Nanobody design against a cupin type-2 domain-containing protein

Target, from unclassified Candidatus Bathyarchaeota: MEIIEYLDQPKFEFVSDVLGRVLINGKNMTFFIVEIPFGKNVPLHSHPHEQMGICLAGEAEFSNGIEKKIVRKGMVYRFEPNEKHEVRTINTDSSIFLDVFSPPRSEYIAMQKRFESVNH

Starting nanobody, numbered sequentially along the chain: QVQLVESGGGLVQVGGSLRLSCVVSGSDFEGFLVGWYRQAPGKRREMVADINPFGGTYYAGSVKGRFTISRDNAKKTSYLQMNNVKPEDTGVYYCRLNQGKSYWGQGTQVTVSS

Co-folded model of the target and the binder:
């Protein structure tokens, strides 16, 4: 059993002006928090991992390069493996998302270890 | 002290290619995001490309498919390969290293001519 407080996890910048926190890496999935300030975005990109998530705070425009939709606190979403996506915070000072990836994003484990090594 | 030095700028014809370099000294490099930004006269500095510590890349829509960012951790260097350049790519190109504080280079001028 693994239990953590997500606010205790280190923040890092994974895209310009966009902050992330690696939460838990399991055998089959990774939990990740992303915070996107007003007017900032994670640019259109893709990855082989299936991604599901929930908006924990704020409001953002989601796009897959074909259509755009507004996602607010409490709304849940899924991106297929390799589906392009972009997220831009609108109307609020920031937006916060819990993202879950499957298979796990092992590169995020290495990033978290680097922050721990710098502090030791 | 942390220093970032851009190089490789210059005059390039429309449709041509140019490779920019950003050499970092006085700091760890491998564990941090490196970004390339540009500023045209009279405009705000804009993000062009990011590369994170594990090789993930992100691009501004205006350059996606034409520019490629890379990094060589052994040389503490980031590269920006600019292909099929357009007049709107003219500007001063800056690299940025973010270690909780942003460090910027002095910039390198790119001028696209017809």
């Amino acid at each position: 059993m693994e239990i953590i407080e997500y606010l205790d996890q280190p923040k890092f910048e994974f895209v310009s002006d966009v902050l992330g926190r690696v939460l838990i890496n399991g055998k089959n999935m990774t939990f990740f928090i992303v915070e996107i300030p007003f007017g900032k975005n994670v640019p259109l990109h893709s990855h082989p991992h299936e991604q599901m998530g929930i908006c924990l705070a704020g409001e953002a425009e989601f796009s897959n390069g074909i259509e755009k939709k507004i996602v607010r606190k409490g709304m849940v979403y899924r991106f297929e493996p390799n589906e392009k996506h972009e997220v831009r915070t609108i109307n609020t000072d920031s937006s916060i998302f819990l993202d879950v990836f499957s298979p796990p994003r092992s590169e995020y484990i290495a990033m978290q270890k680097r922050f721990e090594s710098v502090n030791h | 002290q942390v220093q970032l030095v851009e190089s490789g700028g210059g005059l390039v014809q429309v449709g041509g290619s140019l490779r920019l370099s950003c050499v970092v000294s006085g700091s760890d490099f491998e564990g941090f995001l490196v970004g390339w930004y540009r500023q045209a006269p009279g405009k705000r500095r804009e993000m062009v490309a990011d590369i994170n510590p594990f090789g993930g890349t992100y691009y501004a829509g205006s350059v996606k498919g034409r520019f490629t960012i890379s990094r060589d951790n052994a040389k503490k260097t980031s590269y920006l390969q600019m292909n099929n350049v357009k007049p709107e790519d003219t500007g001063v190109y800056y690299c940025r290293l973010n270690q909780g504080k942003s460090y910027w280079g002095q910039g390198t001028q790119v001028t696209v001519s017809s």

All structures and outcomes here were computed, and none was tested by experiment.

Step 1. Swapping the binder's Gly31 to Tyr (CDR1) and Phe54 to Leu (CDR2) weakened the modelled interaction. Tyr31 rested against the target's helical Arg114, which glycine had only grazed, but Leu54 kept target Glu107 while losing Met111. That loss may have mattered, although other binder residues gained contacts. The starting design remained the incumbent.

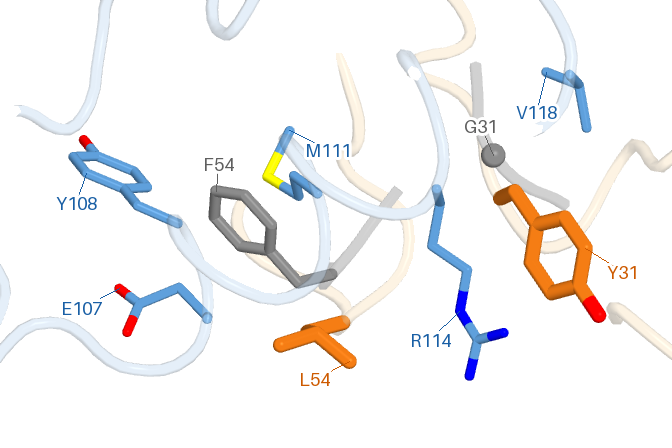
Phe54 to Leu and Gly31 to Tyr near target Glu107, Met111 and Arg114, with old side chains gray, new ones orange and target residues blue. In every panel, a dashed line is a polar contact in that particular model; the description keeps to bonds found in a majority of the models.

Step 2. With Gly31 to Ile, Phe54 to Val and Tyr58 to His, the predicted interaction was weaker. Ile31 reached target Arg114, Phe115 and Val118, and Val54 retained Glu107 and Met111. However, the smaller His58 in CDR2 lost target Val42 and His45, and the binder's framework Tyr37 stopped hydrogen-bonding to target Ser16. The swaps were dropped.

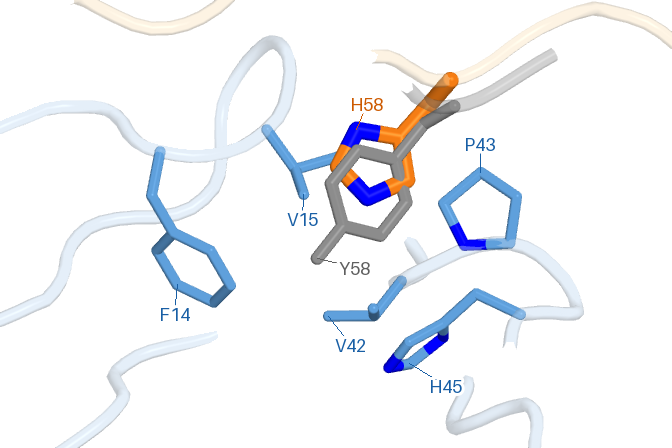
Tyr58 to His beside target Val15, Val42, Pro43 and His45.

Step 3. Asp50 to Ala and Phe54 to Leu made the modelled interaction much weaker, with no reliable binding pose. In CDR2, Asp50 had hydrogen-bonded to the backbone and side chain of target Ser16, which alanine's methyl group cannot do. Since Leu54 had allowed a pose in step 1, Ala50 was the likelier cause. The incumbent stayed.

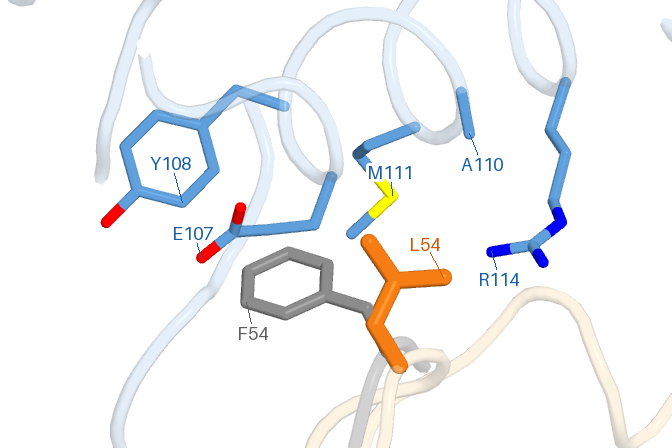
Phe54 to Leu, overlaid on the earlier pose, near target Glu107, Met111 and Arg114.

Step 4. Two CDR3 swaps, Asn98 to Gly and Gln99 to Arg, strengthened the predicted interaction. Gly98 gave up asparagine's hydrogen bond to target Glu13. Whereas Gln99 had made no lasting contact, Arg99 hydrogen-bonded to the backbone of target Lys11, lay against Phe12 and bonded to Glu13 through its own backbone. Glycine's flexibility may have helped the loop settle along this strand. This became the incumbent.

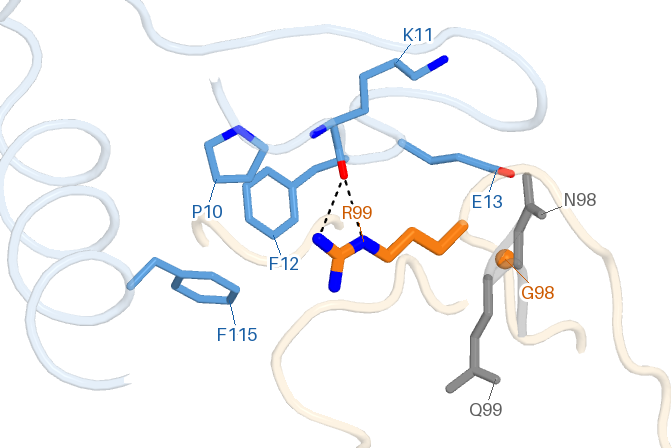
Asn98 to Gly and Gln99 to Arg near target Lys11, Phe12 and Glu13, with the old binder overlaid on the new pose.

Step 5. Gly31 to Ile, Phe54 to Val and Tyr58 to His were tried again, and the modelled interaction grew much stronger. Ile31 covered target Met111, Arg114, Phe115 and Val118, a largely greasy patch suited to a branched hydrocarbon. Neighboring binder residues Asp28 and Glu30 also reached Val118. Val54 and His58 touched less of the target than their predecessors, yet the trio was carried forward. The contrast with step 2 suggested that its value depended on the altered CDR3.

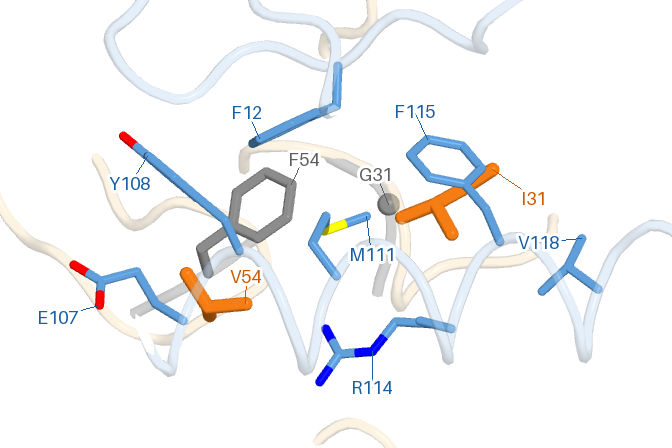
Phe54 to Val and Gly31 to Ile against target Glu107, Met111, Arg114, Phe115 and Val118.

Step 6. After Val54 to Phe and Gly98 to Leu, the predicted interaction was far weaker and no dependable pose emerged. Val54 had sat on target Glu107 and Met111, while Gly98 merely brushed Glu13. Phe54 had been tolerated earlier, so Leu98 may have crowded CDR3, or the ring may no longer have fitted alongside Ile31. Neither swap was kept.

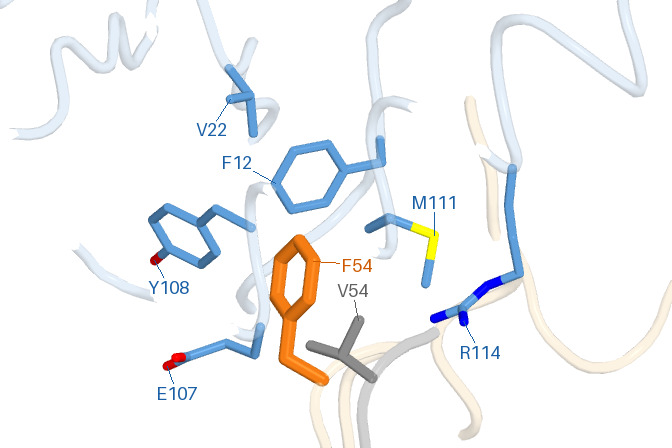
Val54 to Phe near target Phe12, Glu107, Tyr108 and Met111.

Step 7. His58 to Pro, Arg96 to Ser and Gly100 to Asn sharply weakened the modelled interaction and left the pose uncertain. In CDR3, Arg96 had formed salt bridges with target Glu13 and Asp17, which a short, neutral serine cannot replace. The other swaps put at risk His58's contact with target Val15 and Gly100's backbone hydrogen bond to Glu13. The incumbent held.

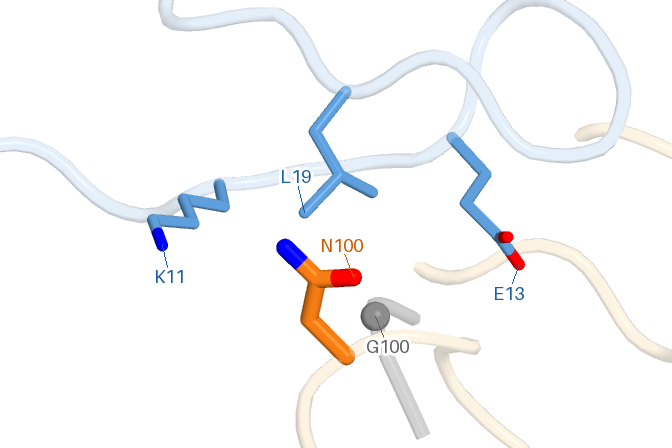
Gly100 to Asn near target Lys11, Glu13 and Leu19.

Step 8. Ile31 to Phe, Arg99 to Gln and Lys101 to Tyr gave a much weaker predicted interaction. Phe31 lost target Met111, and the binder's Asp28 and Glu30 came off Val118. Gln99 made neither of arginine's hydrogen bonds to target Lys11 and Glu13. Position 101 in CDR3 had little contact before or after. All three were discarded.

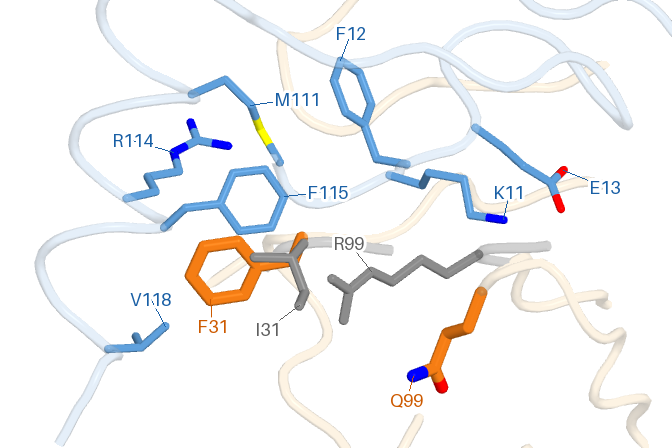
Ile31 to Phe and Arg99 to Gln near target Lys11, Glu13, Met111 and Phe115.

Step 9. The swaps Asp50 to Thr and Val54 to Ile left the modelled interaction far weaker. Ile54 added target Tyr108 to valine's contacts, but Thr50 scarcely reached Ser16. Binder Tyr37 regained its hydrogen bond to that serine, apparently a poor substitute for those made by aspartate's carboxylate. The incumbent was retained.

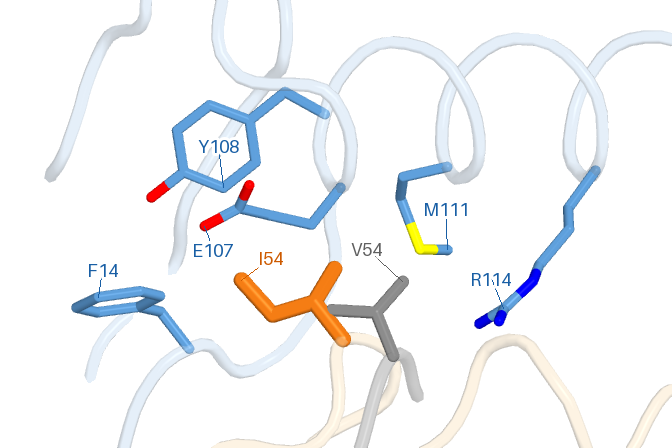
Val54 to Ile beside target Glu107, Tyr108 and Met111.

Step 10. Pairing Ile31 to Phe with Lys101 to Arg greatly weakened the predicted interaction. Arg101, like lysine, only skimmed target Glu13. As in step 8, Phe31 missed Met111 and its CDR1 neighbors lost Val118, suggesting that the flat ring fitted this patch less well than isoleucine. The pair was set aside.

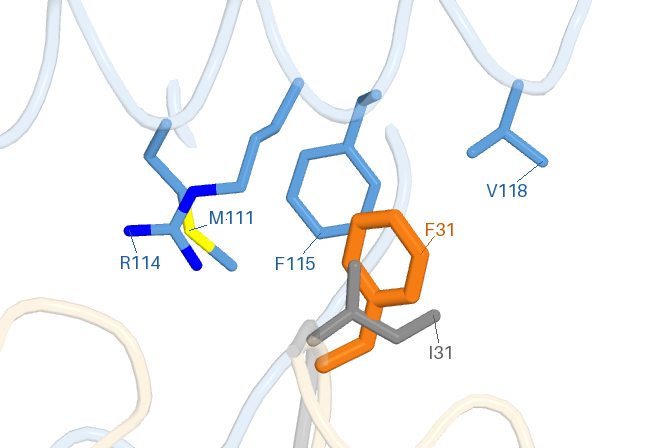
Ile31 to Phe against target Met111, Arg114, Phe115 and Val118.

Step 11. With Glu30 to Leu, Asp50 to Ser and Gly100 to Leu, the modelled interaction became much weaker. Leu30 lost Glu30's backbone hydrogen bond to target Arg114 and its contact with Val118. Ser50 hardly touched Ser16, and Leu100 leaned on target Lys11 instead of hydrogen-bonding to Glu13. Each position had lost a polar contact, so blame could not be divided. The incumbent stood.

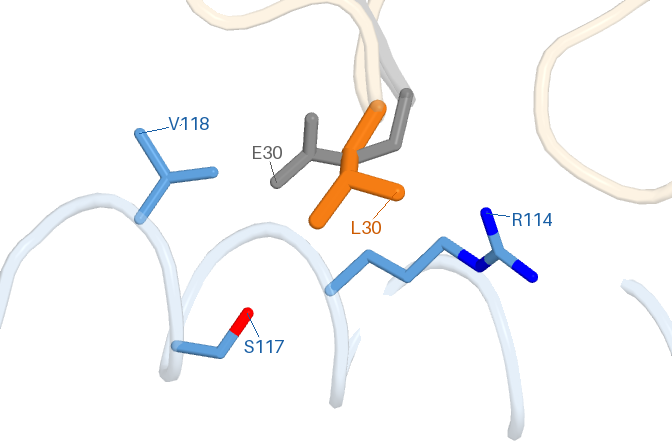
Glu30 to Leu near target Arg114, Ser117 and Val118.

Step 12. Leu33 to Pro and His58 to Ile produced a far weaker predicted interaction, without a trustworthy pose. Leu33 in CDR1 had lain across target Glu13, Val15 and Ser16, and His58 had also touched Val15. Proline, with less reach and a constrained backbone, may have disrupted this seat on the strand. Neither swap went forward.

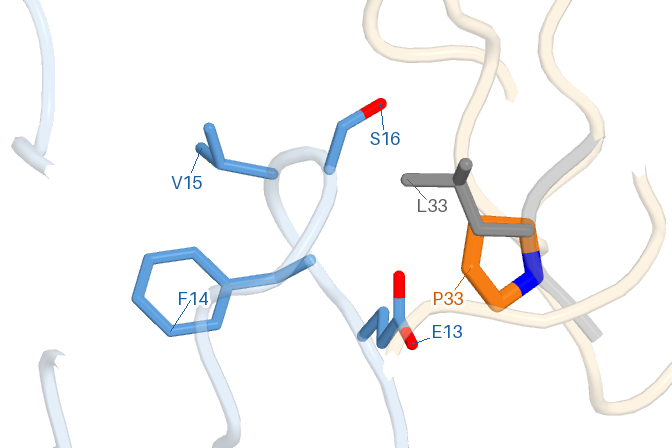
Leu33 to Pro, overlaid on the earlier pose, beside target Glu13, Phe14, Val15 and Ser16.

Step 13. Glu30 to Asp, Leu33 to Tyr and Gly100 to Phe weakened the modelled interaction severely, and no pose could be placed with confidence. Aromatic rings may have been too bulky where Leu33 and Gly100 had met target Glu13. Asp30 kept the charge but shortened a side chain that had lain near target Arg114 and Val118. The incumbent was unchanged.

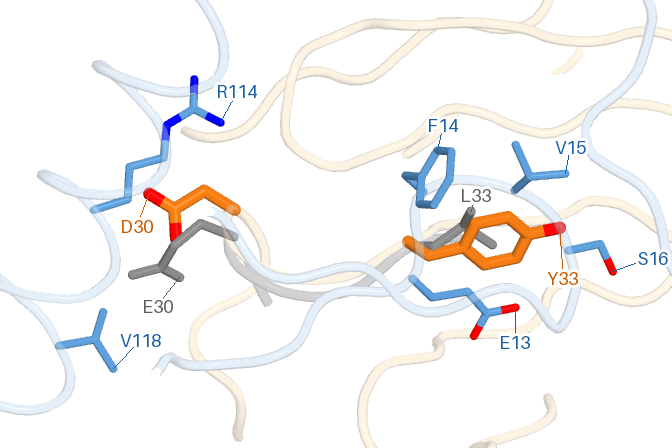
Leu33 to Tyr and Glu30 to Asp near target Glu13, Val15, Arg114 and Val118.

Step 14. Following Phe32 to Tyr and Asn52 to Pro, the predicted interaction was stronger. Position 32 in CDR1 made no persistent target contact either way. Pro52 stayed against target Phe14 but lost asparagine's hydrogen bond to its backbone, while binder Val54 gained target Phe12. The contacts did not clearly explain the gain, though proline next to the binder's Pro53 may have stiffened CDR2 favorably. This variant took over as incumbent.

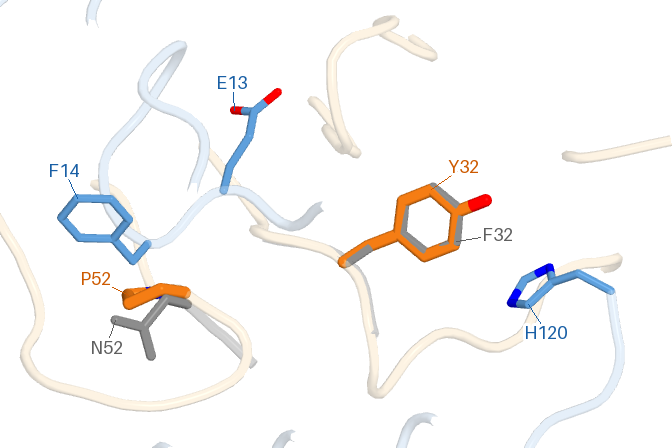
Asn52 to Pro and Phe32 to Tyr near target Glu13, Phe14 and His120.

Step 15. Ile31 to Gly and Pro53 to Phe made the modelled interaction far weaker. Glycine abandoned the patch running from target Met111 to His120. Phe53 still touched Met111 and Arg114, but lost proline's contact with Phe12 and its backbone hydrogen bond to Arg114. A salt bridge from binder Glu30 to Arg114 did not compensate, and the incumbent remained.

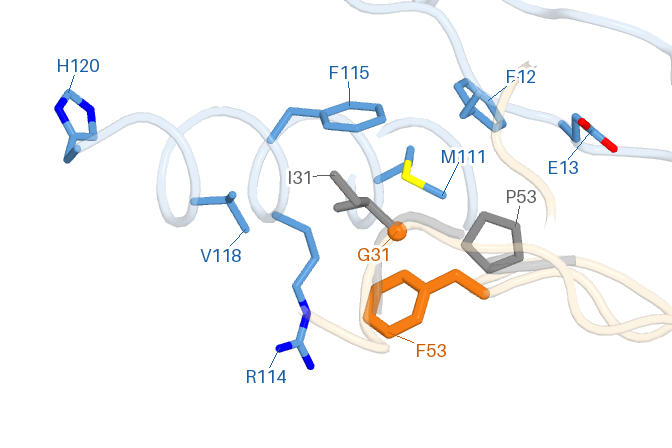
Ile31 to Gly and Pro53 to Phe near target Phe12, Met111, Arg114 and Phe115.

Step 16. On swapping Val54 to Met and Gly100 to Arg, the predicted interaction weakened greatly and no credible pose was found. Val54 had nestled among target Phe12, Glu107, Tyr108 and Met111, where a longer side chain may have fitted poorly. Arg100 may also have crowded the backbone approach to Glu13. Both were rejected.

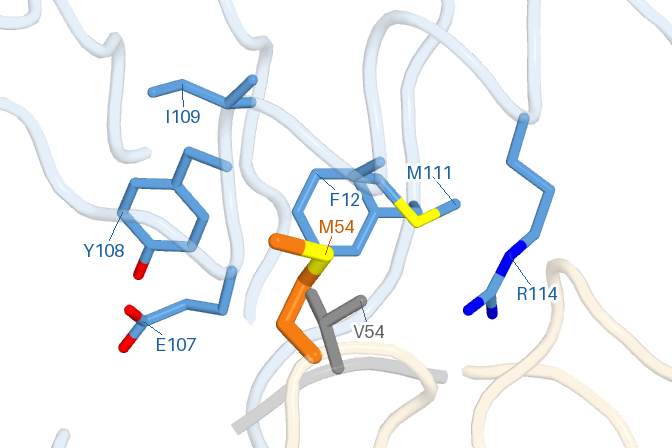
Val54 to Met, overlaid on the earlier pose, among target Phe12, Glu107, Tyr108 and Met111.

The best design came from step 14 and carried Ile31, Tyr32, Pro52, Val54, His58, Gly98 and Arg99. Its modelled interaction was much stronger than the starting design's, and its interface was predicted with confidence.

Final sequence: QVQLVESGGGLVQVGGSLRLSCVVSGSDFEIYLVGWYRQAPGKRREMVADIPPVGGTHYAGSVKGRFTISRDNAKKTSYLQMNNVKPEDTGVYYCRLGRGKSYWGQGTQVTVSS

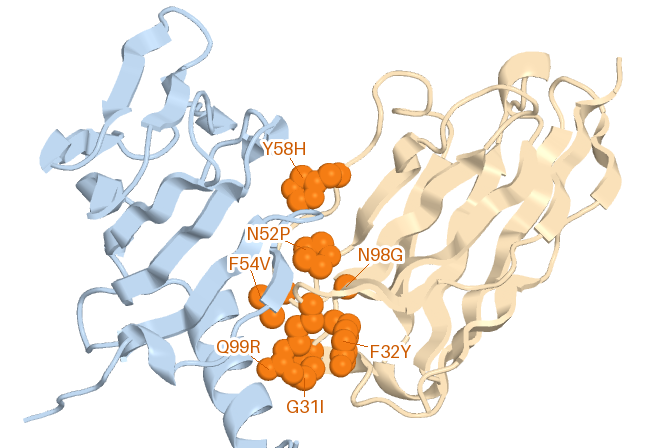
The final complex, with the target pale blue, the binder pale orange and side chains that differ from the start as orange spheres.

The predictions favored a binder that gripped both the target's Lys11 to Asp17 stretch and its helical patch around Met111. Along the first, they favored binder Asp50 hydrogen-bonding to Ser16, positively charged Arg96 between Glu13 and Asp17, and aliphatic Leu33 over Val15. Long Arg99, flanked by Gly98 and Gly100, supplied hydrogen bonds to Lys11 and Glu13. At the helix, they favored branched, nonpolar Ile31, supported by Asp28 and Glu30, and a compact Pro52, Pro53 and Val54 reaching target Phe14, Phe12 and Met111.

The predictions argued against replacing binder Asp50 with a small neutral residue, adding a side chain at 100, placing an aromatic or glycine at 31, or putting proline or tyrosine at 33. Because swaps always came in groups, each single-position preference remained an inference.